The starting design is a 126-residue nanobody modelled against the universal stress protein UspA from a Clostridiales bacterium.

Starting design: QVQLVESGGGLVQAGDSLRLSCAASGRTDDVFTMAWFRQAPGKEREFVAAINWITGRTYYADSVRGRFTISKDNAKNTVNLRMNSLKSEDTAIYYCAAMERITTTGFRRPEEYAYWGQGTQVTVSS

Target: MGKSHNVLICVTRQRSCERLIRVGYERSKLSGGKPYVIHVAPIGENFLGNPKEGEALDYLFDISKQVGAEMTVLRSDEVVEVLSSFSEKHGIGIMVLGEPPKSQHKSNIIERLKRKLKDVEFIVVPA

A model of the two together, with the target as the first chain:
Amino acid sequence: MGKSHNVLICVTRQRSCERLIRVGYERSKLSGGKPYVIHVAPIGENFLGNPKEGEALDYLFDISKQVGAEMTVLRSDEVVEVLSSFSEKHGIGIMVLGEPPKSQHKSNIIERLKRKLKDVEFIVVPA
Amino acid sequence: QVQLVESGGGLVQAGDSLRLSCAASGRTDDVFTMAWFRQAPGKEREFVAAINWITGRTYYADSVRGRFTISKDNAKNTVNLRMNSLKSEDTAIYYCAAMERITTTGFRRPEEYAYWGQGTQVTVSS
């Protein structure tokens, strides 16, 4: 399997998409794996935090295509489950995420992901 | 939790047009991609066309590009496939499919779709 070093880039807000995608793309070149971009929008929230959702999705499509990343967008409150399932299905070995806001200490999505995905390297990109 | 019902199939002659419809019901709020696939006897199910529910972008298999048009009716949660210049090679069971995500390349893969209709037969005679 030449795909065990695939990179999953987890984007949440439009302002940070390019930075996260660049970090993940550069890492995918080093690992030899394929880059994937995923956006899991919470129920009731706009895609990428942008009320003009069609424009947000077109923007994300364009920058993902520039780096050859397959892009997936969905709406769910079950972020840990979605990211874990996607990672197993696509052989993700490296996950790129943005640093969570301090107000979300109790949920600690990154620590929950690390417990479920013990063989995955996590890259947390500062805000 | 999403039900899909196709209609509009039938027997037509080569060169004719036909319009298929797929009505979605149930928990449709998070259906973001709808597509048509087809399966001819002895062949695997193949991608025909897809539409992104949010952006309105459409995608087509090369074999139907320029002849088929996929469109959506948001008010009725319905996707249509207008098939022009039909050929005998278009004979197949046509399936409507839906998934609760948007993808850049995965929309062509049948295994990405969680919901499927029962299919409607299209037969093109010469």

Residues are numbered sequentially along each chain, not by an antibody scheme. The binder's CDR3 lies along a target strand, where I102 and T104 form backbone hydrogen bonds with target V73 and M71. CDR2 rests against a target helix bearing E53, L57, D58 and F61, while CDR1 reaches target F47 and R75. Binder R57, R109 and E112 form salt bridges with target D58, E70 and K89, respectively.

All structures and outcomes here are inferred from computational predictions, not measured.

## Trial 1: T105A

Problem: T105A edits a CDR3 threonine that only grazes target E70. What is the predicted binding outcome?

Solution: No meaningful shift. A105 rests against target E70, and binder R57 gains a salt bridge with target D62. The threonine seems dispensable, but the edit brings no clear gain and is not kept.

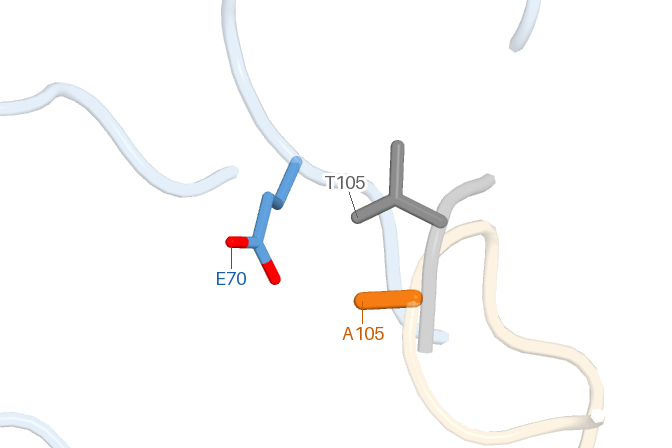
T105A is shown beside target E70, with the old side chain gray, the new one orange and the target blue. Dashes in these pictures mark polar contacts in a single prediction; the text follows the consensus of the predictions, so the two can differ.

## Trial 2: T103A

Problem: T103A shortens a CDR3 residue that lies against target T72. Does it compromise predicted recognition of the target?

Solution: Yes, severely. The model cannot place the binder reliably. Alanine lacks threonine's hydroxyl and branching methyl, which may help seat the loop on the target strand. T103 stays.

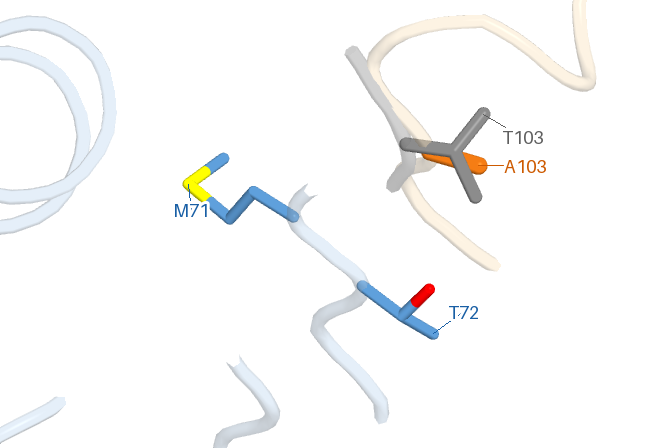
T103A is shown with target M71 and T72.

## Trial 3: F32N and T104H

Problem: F32N edits the CDR1 contact with target F47 and R75. T104H edits a CDR3 residue that touches target F61 and M71 and hydrogen-bonds to the latter's backbone. Would the pair make predicted binding worse or better?

Solution: Much worse, with no dependable pose. Losing an aromatic ring or crowding the strand with histidine could be responsible, but the effects cannot be separated. Neither edit is kept.

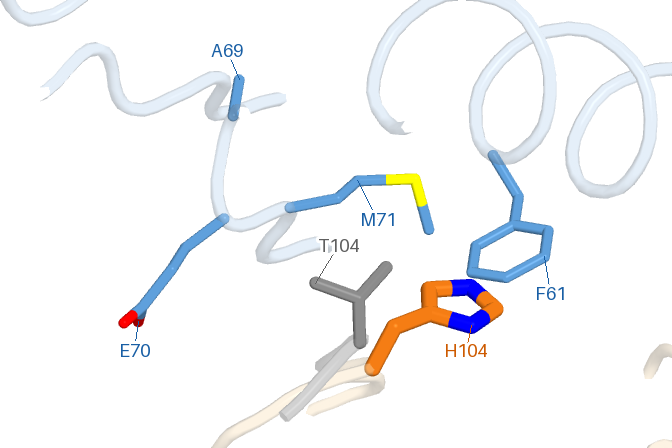
T104H is shown with target F61, A69, E70 and M71.

## Trial 4: N52T

Problem: N52T edits a CDR2 residue with no consistent target contact. Does it compromise predicted binding relative to the working design?

Solution: No, it is an improvement. T52 has no lasting contact either, so contacts do not explain the gain; an effect on loop shape is one possibility. N52T enters the working design.

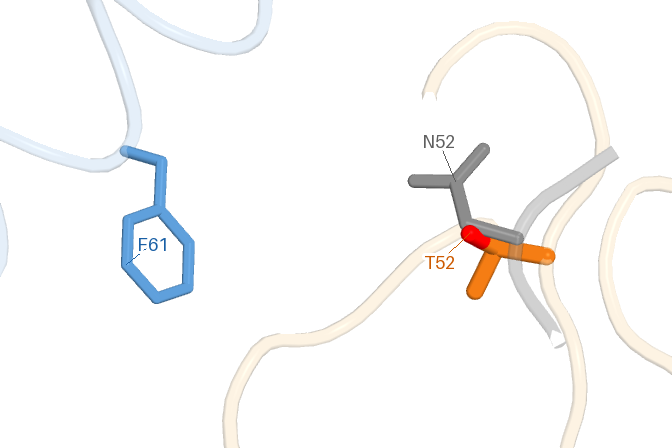
N52T is shown with target F61.

## Trial 5: I54M

Problem: I54M edits a CDR2 residue nestled against target F47, E53 and L57. Is the variant predicted to bind less well than the working design?

Solution: Yes, far less well. No reliable pose emerges, leaving no contacts to explain why one hydrophobic residue replaces another so poorly in this sequence background. The edit is set aside.

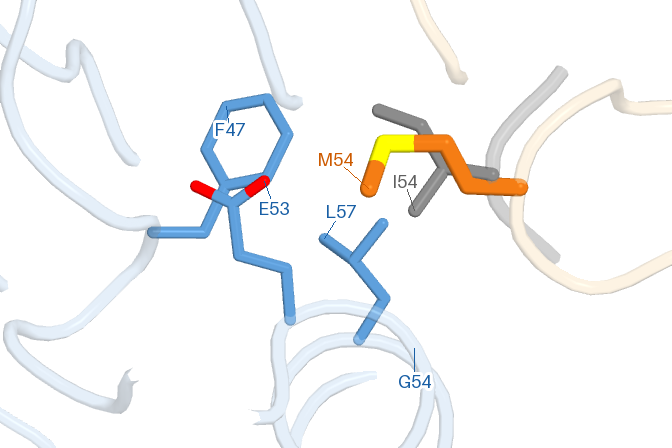
I54M is shown with target F47, E53, G54 and L57.

## Trial 6: T103S

Problem: T103S removes a methyl group from the CDR3 threonine resting on target T72. What is the predicted binding outcome?

Solution: A reduction. S103 only brushes target M71 and T72, while binder R101 loses its contact with T72 and sits near the like-charged target K89. Serine costs less than alanine, suggesting that both hydroxyl and methyl contribute. T103 stays.

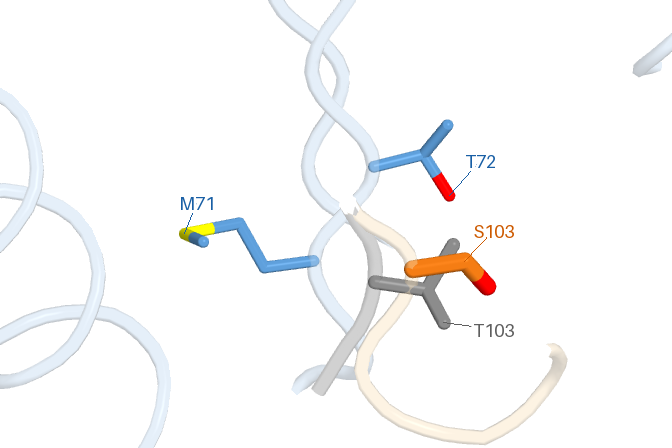
T103S is shown with target M71 and T72.

## Trial 7: F32L

Problem: F32L replaces the CDR1 ring that lies against target F47 and R75. Does it compromise predicted recognition?

Solution: No, recognition improves in the model. L32 makes only light contact with target F47, V73 and L74, so added packing does not account for the gain. A smaller hydrophobic residue may be easier to accommodate. F32L joins N52T in the working design.

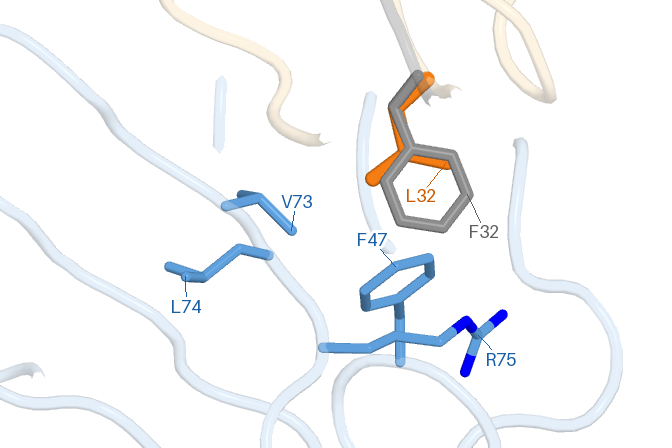
F32L is shown with target F47, V73, L74 and R75.

## Trial 8: I102T

Problem: I102T edits the CDR3 residue whose backbone pairs with target V73. Would it make predicted binding worse or better?

Solution: Much worse, and the binder's placement becomes uncertain. Threonine can form the same backbone bond and is also branched, so the likely cost is a smaller, more polar side chain near hydrophobic target L57, M71 and V73. I102 stays.

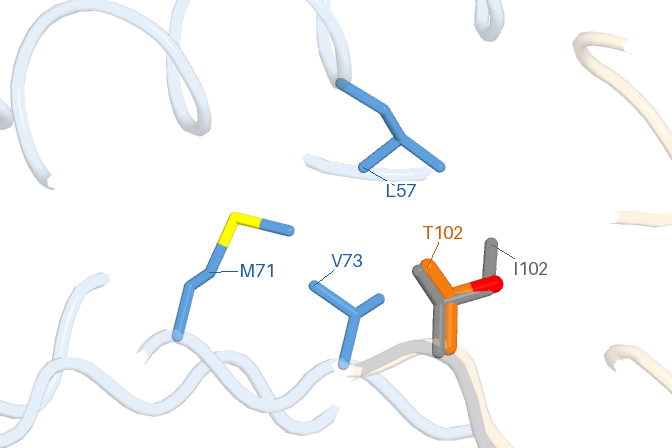
I102T, laid onto the earlier design's pose, is shown with target L57, M71 and V73.

## Trial 9: R101Y

Problem: R101Y replaces a CDR3 arginine that leans on target T72. Does it compromise predicted binding relative to the working design?

Solution: No, it roughly matches it. Y101 touches target T72 and also L74. The positive charge appears unnecessary, yet the extra contact brings no clear benefit. The edit is not kept.

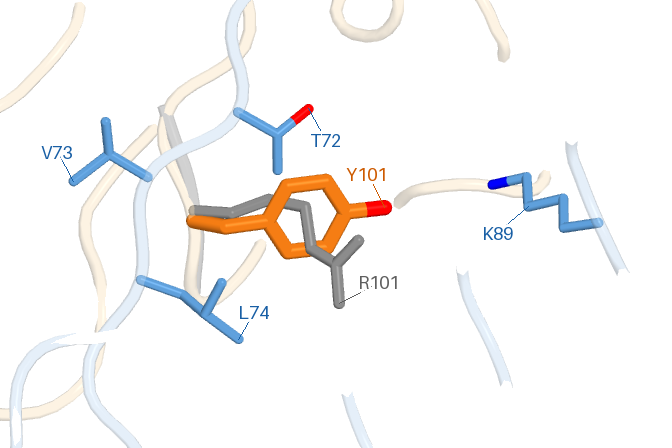
R101Y is shown with target T72, V73, L74 and K89.

## Trial 10: I102S

Problem: I102S puts serine at the CDR3 position that shares a backbone hydrogen bond with target V73. Is the variant expected to bind less well than the working design?

Solution: Yes, far less well. The model finds no convincing arrangement. As with threonine, a small polar residue probably suits these hydrophobic surroundings poorly. I102 stays.

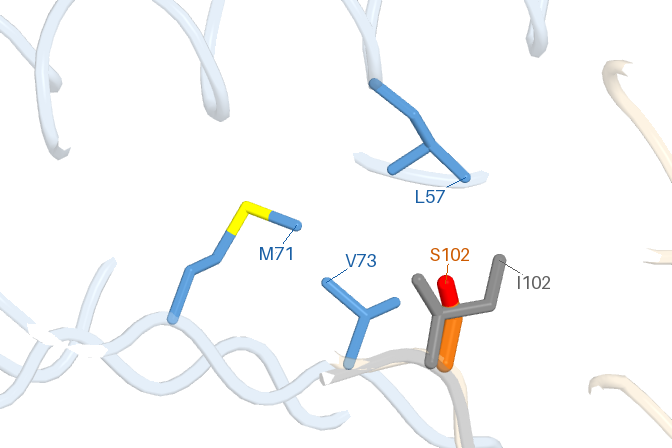
I102S, laid onto the earlier design's pose, is shown with target L57, M71 and V73.

## Trial 11: I54E

Problem: I54E edits the CDR2 isoleucine, which now contacts target F47 and E53. What is the predicted binding outcome?

Solution: A reduction. E54 lies against target F47 and L57 but brings its negative charge close to target E53. Repulsion, along with the cost of a charge on a hydrophobic patch, is the likely reason. The edit is dropped.

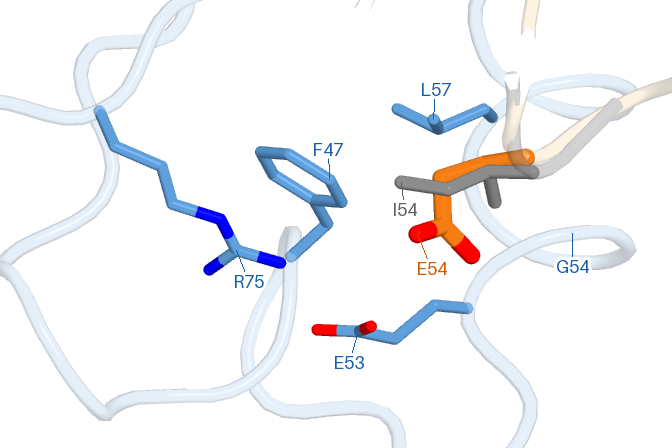
I54E is shown with target F47, E53, G54, L57 and R75.

## Trial 12: T104V

Problem: T104V swaps a hydroxyl for a methyl in CDR3. The threonine touches target F61 and M71, bonding to M71's backbone through both its own backbone and its side chain. Does the edit compromise predicted recognition?

Solution: Yes, modelled recognition is compromised. V104 keeps the packing and backbone pairing but loses the side-chain hydrogen bond. Because the shapes are so similar, that loss is the likely cause. Binder R57 gains a salt bridge to target D62 and binder T105 settles against target E70, without making up the difference. T104 stays.

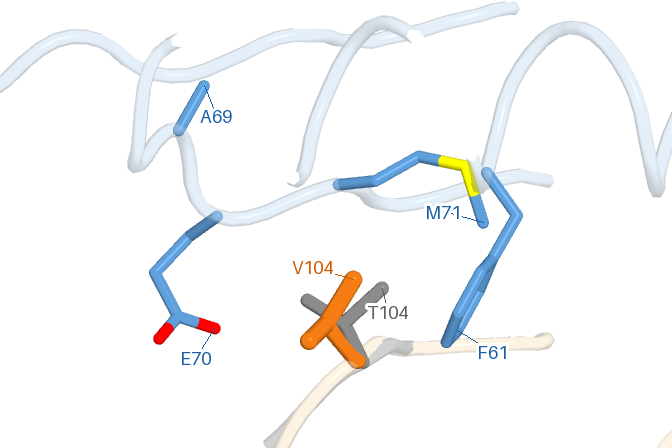
T104V is shown with target F61, A69, E70 and M71.

## Trial 13: I54M and R101V

Problem: I54M edits the CDR2 contact with target F47 and E53, and R101V edits a CDR3 contact with target T72. Would the pair make predicted binding worse or better?

Solution: Better. M54 reaches target L57 as well as F47 and E53, while V101 skims target T72, V73 and L74. Binder T55 gains contact with target D58, and binder R57 bridges to target D62. Binder T104 takes over from T105 in hydrogen-bonding to target E70, but stops packing against target M71.

I54M alone fares badly in trial 5, so its effect seems to depend on R101V, the intervening F32L, or both. Neither new edit can be credited alone, and both enter the working design.

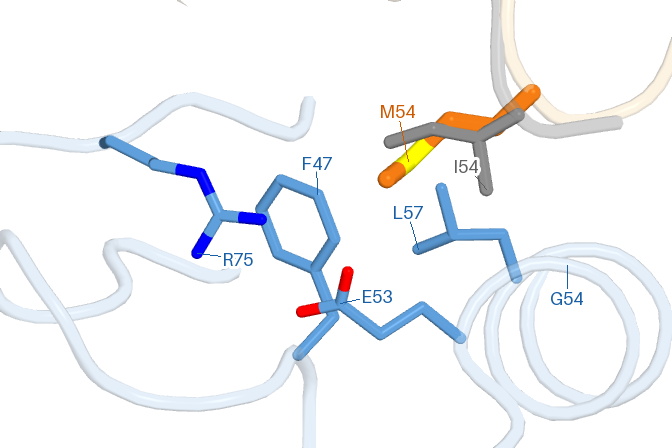
I54M is shown with target F47, E53, G54, L57 and R75.

## Trial 14: I102L

Problem: I102L moves the side-chain branch of the CDR3 residue paired with the backbone of target V73. Does it compromise predicted binding relative to the working design?

Solution: Yes, it does. L102 keeps the backbone bond and adds contact with target L57 and M71. However, binder T103 loses its hydrogen bond and packing with target T72. The bond to target E70 passes back from binder T104 to T105, and T104 again rests on target M71. Leucine seems to gain contact by unsettling its neighbours. I102 stays.

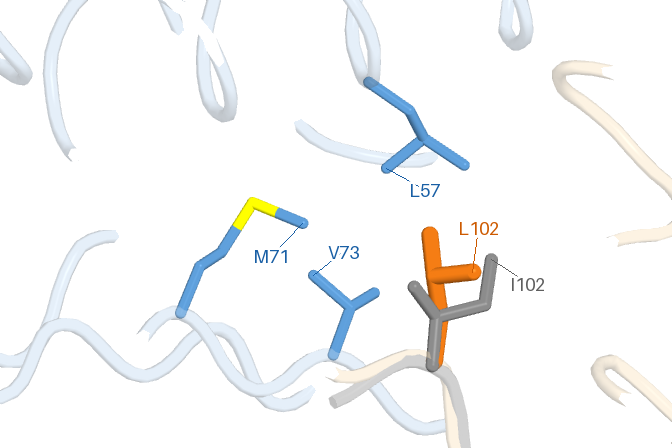
I102L is shown with target L57, M71 and V73.

## Trial 15: T103I

Problem: T103I edits a CDR3 threonine that now hydrogen-bonds to target T72 and the backbone of target M71, besides resting on T72. Is the variant predicted to bind less well than the working design?

Solution: Yes, far less well, and no trustworthy pose remains. Isoleucine keeps the branching but adds bulk and, like alanine, lacks the hydroxyl that this site appears to need. T103 stays.

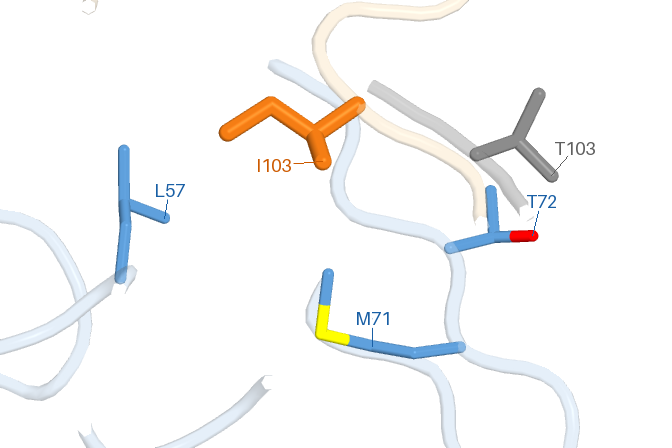
T103I is shown with target L57, M71 and T72.

## Trial 16: I102F

Problem: I102F places a ring at the CDR3 position whose backbone bonds to target V73. What is the predicted binding outcome?

Solution: A reduction. F102 keeps that bond and touches target L57, F61, M71 and V73. Binder T55, Y59 and T104 also gain contact with target G54, F61 and M71, respectively. Yet, as with leucine, binder T103 loses its hold on target T72, and T104 its bond to target E70. These losses probably outweigh the extra packing. I102 stays.

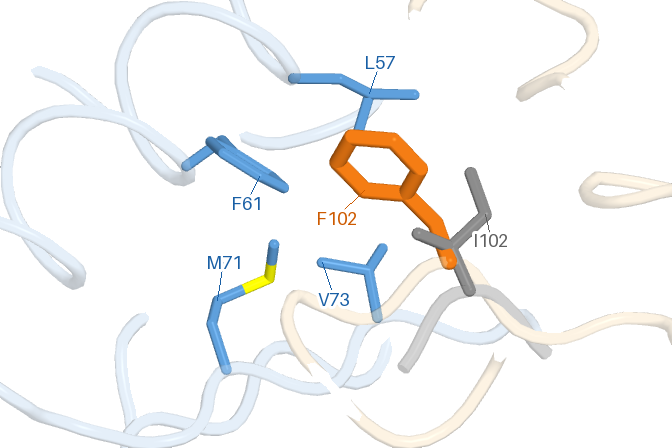
I102F is shown with target L57, F61, M71 and V73.

## Trial 17: E100F

Problem: E100F replaces a CDR3 glutamate that just reaches target L74. Does it compromise predicted recognition?

Solution: Yes, modelled recognition is compromised. F100 only grazes target V73 and L74. Binder T103 loses its hydrogen bond to target T72, and the bond to target E70 shifts from binder T104 to T105. Although binder R109 is no longer close to the like-charged target K89, the ring seems to disturb the loop for little return. E100 stays.

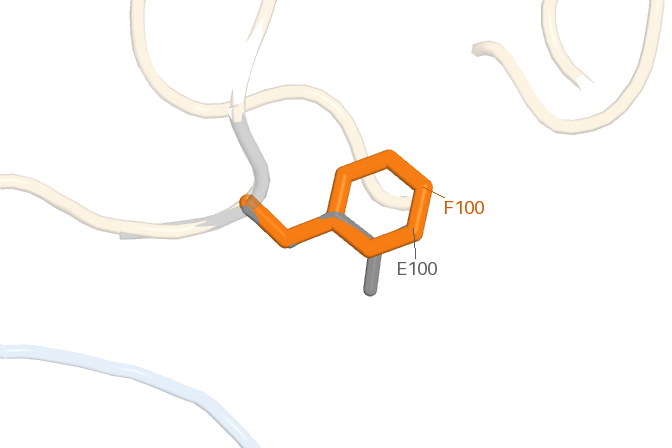
E100F is shown with no target residue close enough to draw.

## What the target wants

The best design is the working design from trial 13, carrying F32L, N52T, I54M and R101V. It is predicted to bind far better than the start, and its interface is modelled with confidence.

Final design: QVQLVESGGGLVQAGDSLRLSCAASGRTDDVLTMAWFRQAPGKEREFVAAITWMTGRTYYADSVRGRFTISKDNAKNTVNLRMNSLKSEDTAIYYCAAMEVITTTGFRRPEEYAYWGQGTQVTVSS

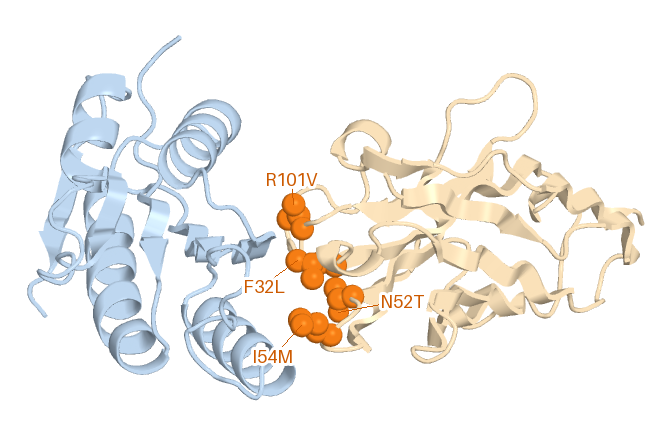
The final complex is shown with the target pale blue, the binder pale orange and the side chains that differ from the start as orange spheres.

The predictions favor a CDR3 closely fitted to the target strand from E70 to V73. Binder position 102 does best with isoleucine: small polar residues cost the most, while leucine and phenylalanine add contacts yet still fall short. Binder positions 103 and 104 favor threonine, whose compact shape and hydroxyl suit hydrogen bonding along this strand. Binder position 101 is more tolerant, as is 105, although the final T105 rests against target Y36, E70 and H90.

Around target F47 and L57, the predictions favor hydrophobic binder residues: leucine at 32, and isoleucine or methionine at 54, with methionine succeeding only in the design that also has L32 and V101. Threonine at binder position 52 appears to help indirectly. The final interface also pairs binder R57 with target D58 and D62, and binder E112 with target K89, though no edit tests those two residues.

The predictions argue against a negative charge beside target E53, phenylalanine at binder position 100, and extra bulk that costs the hydrogen bonds along the strand.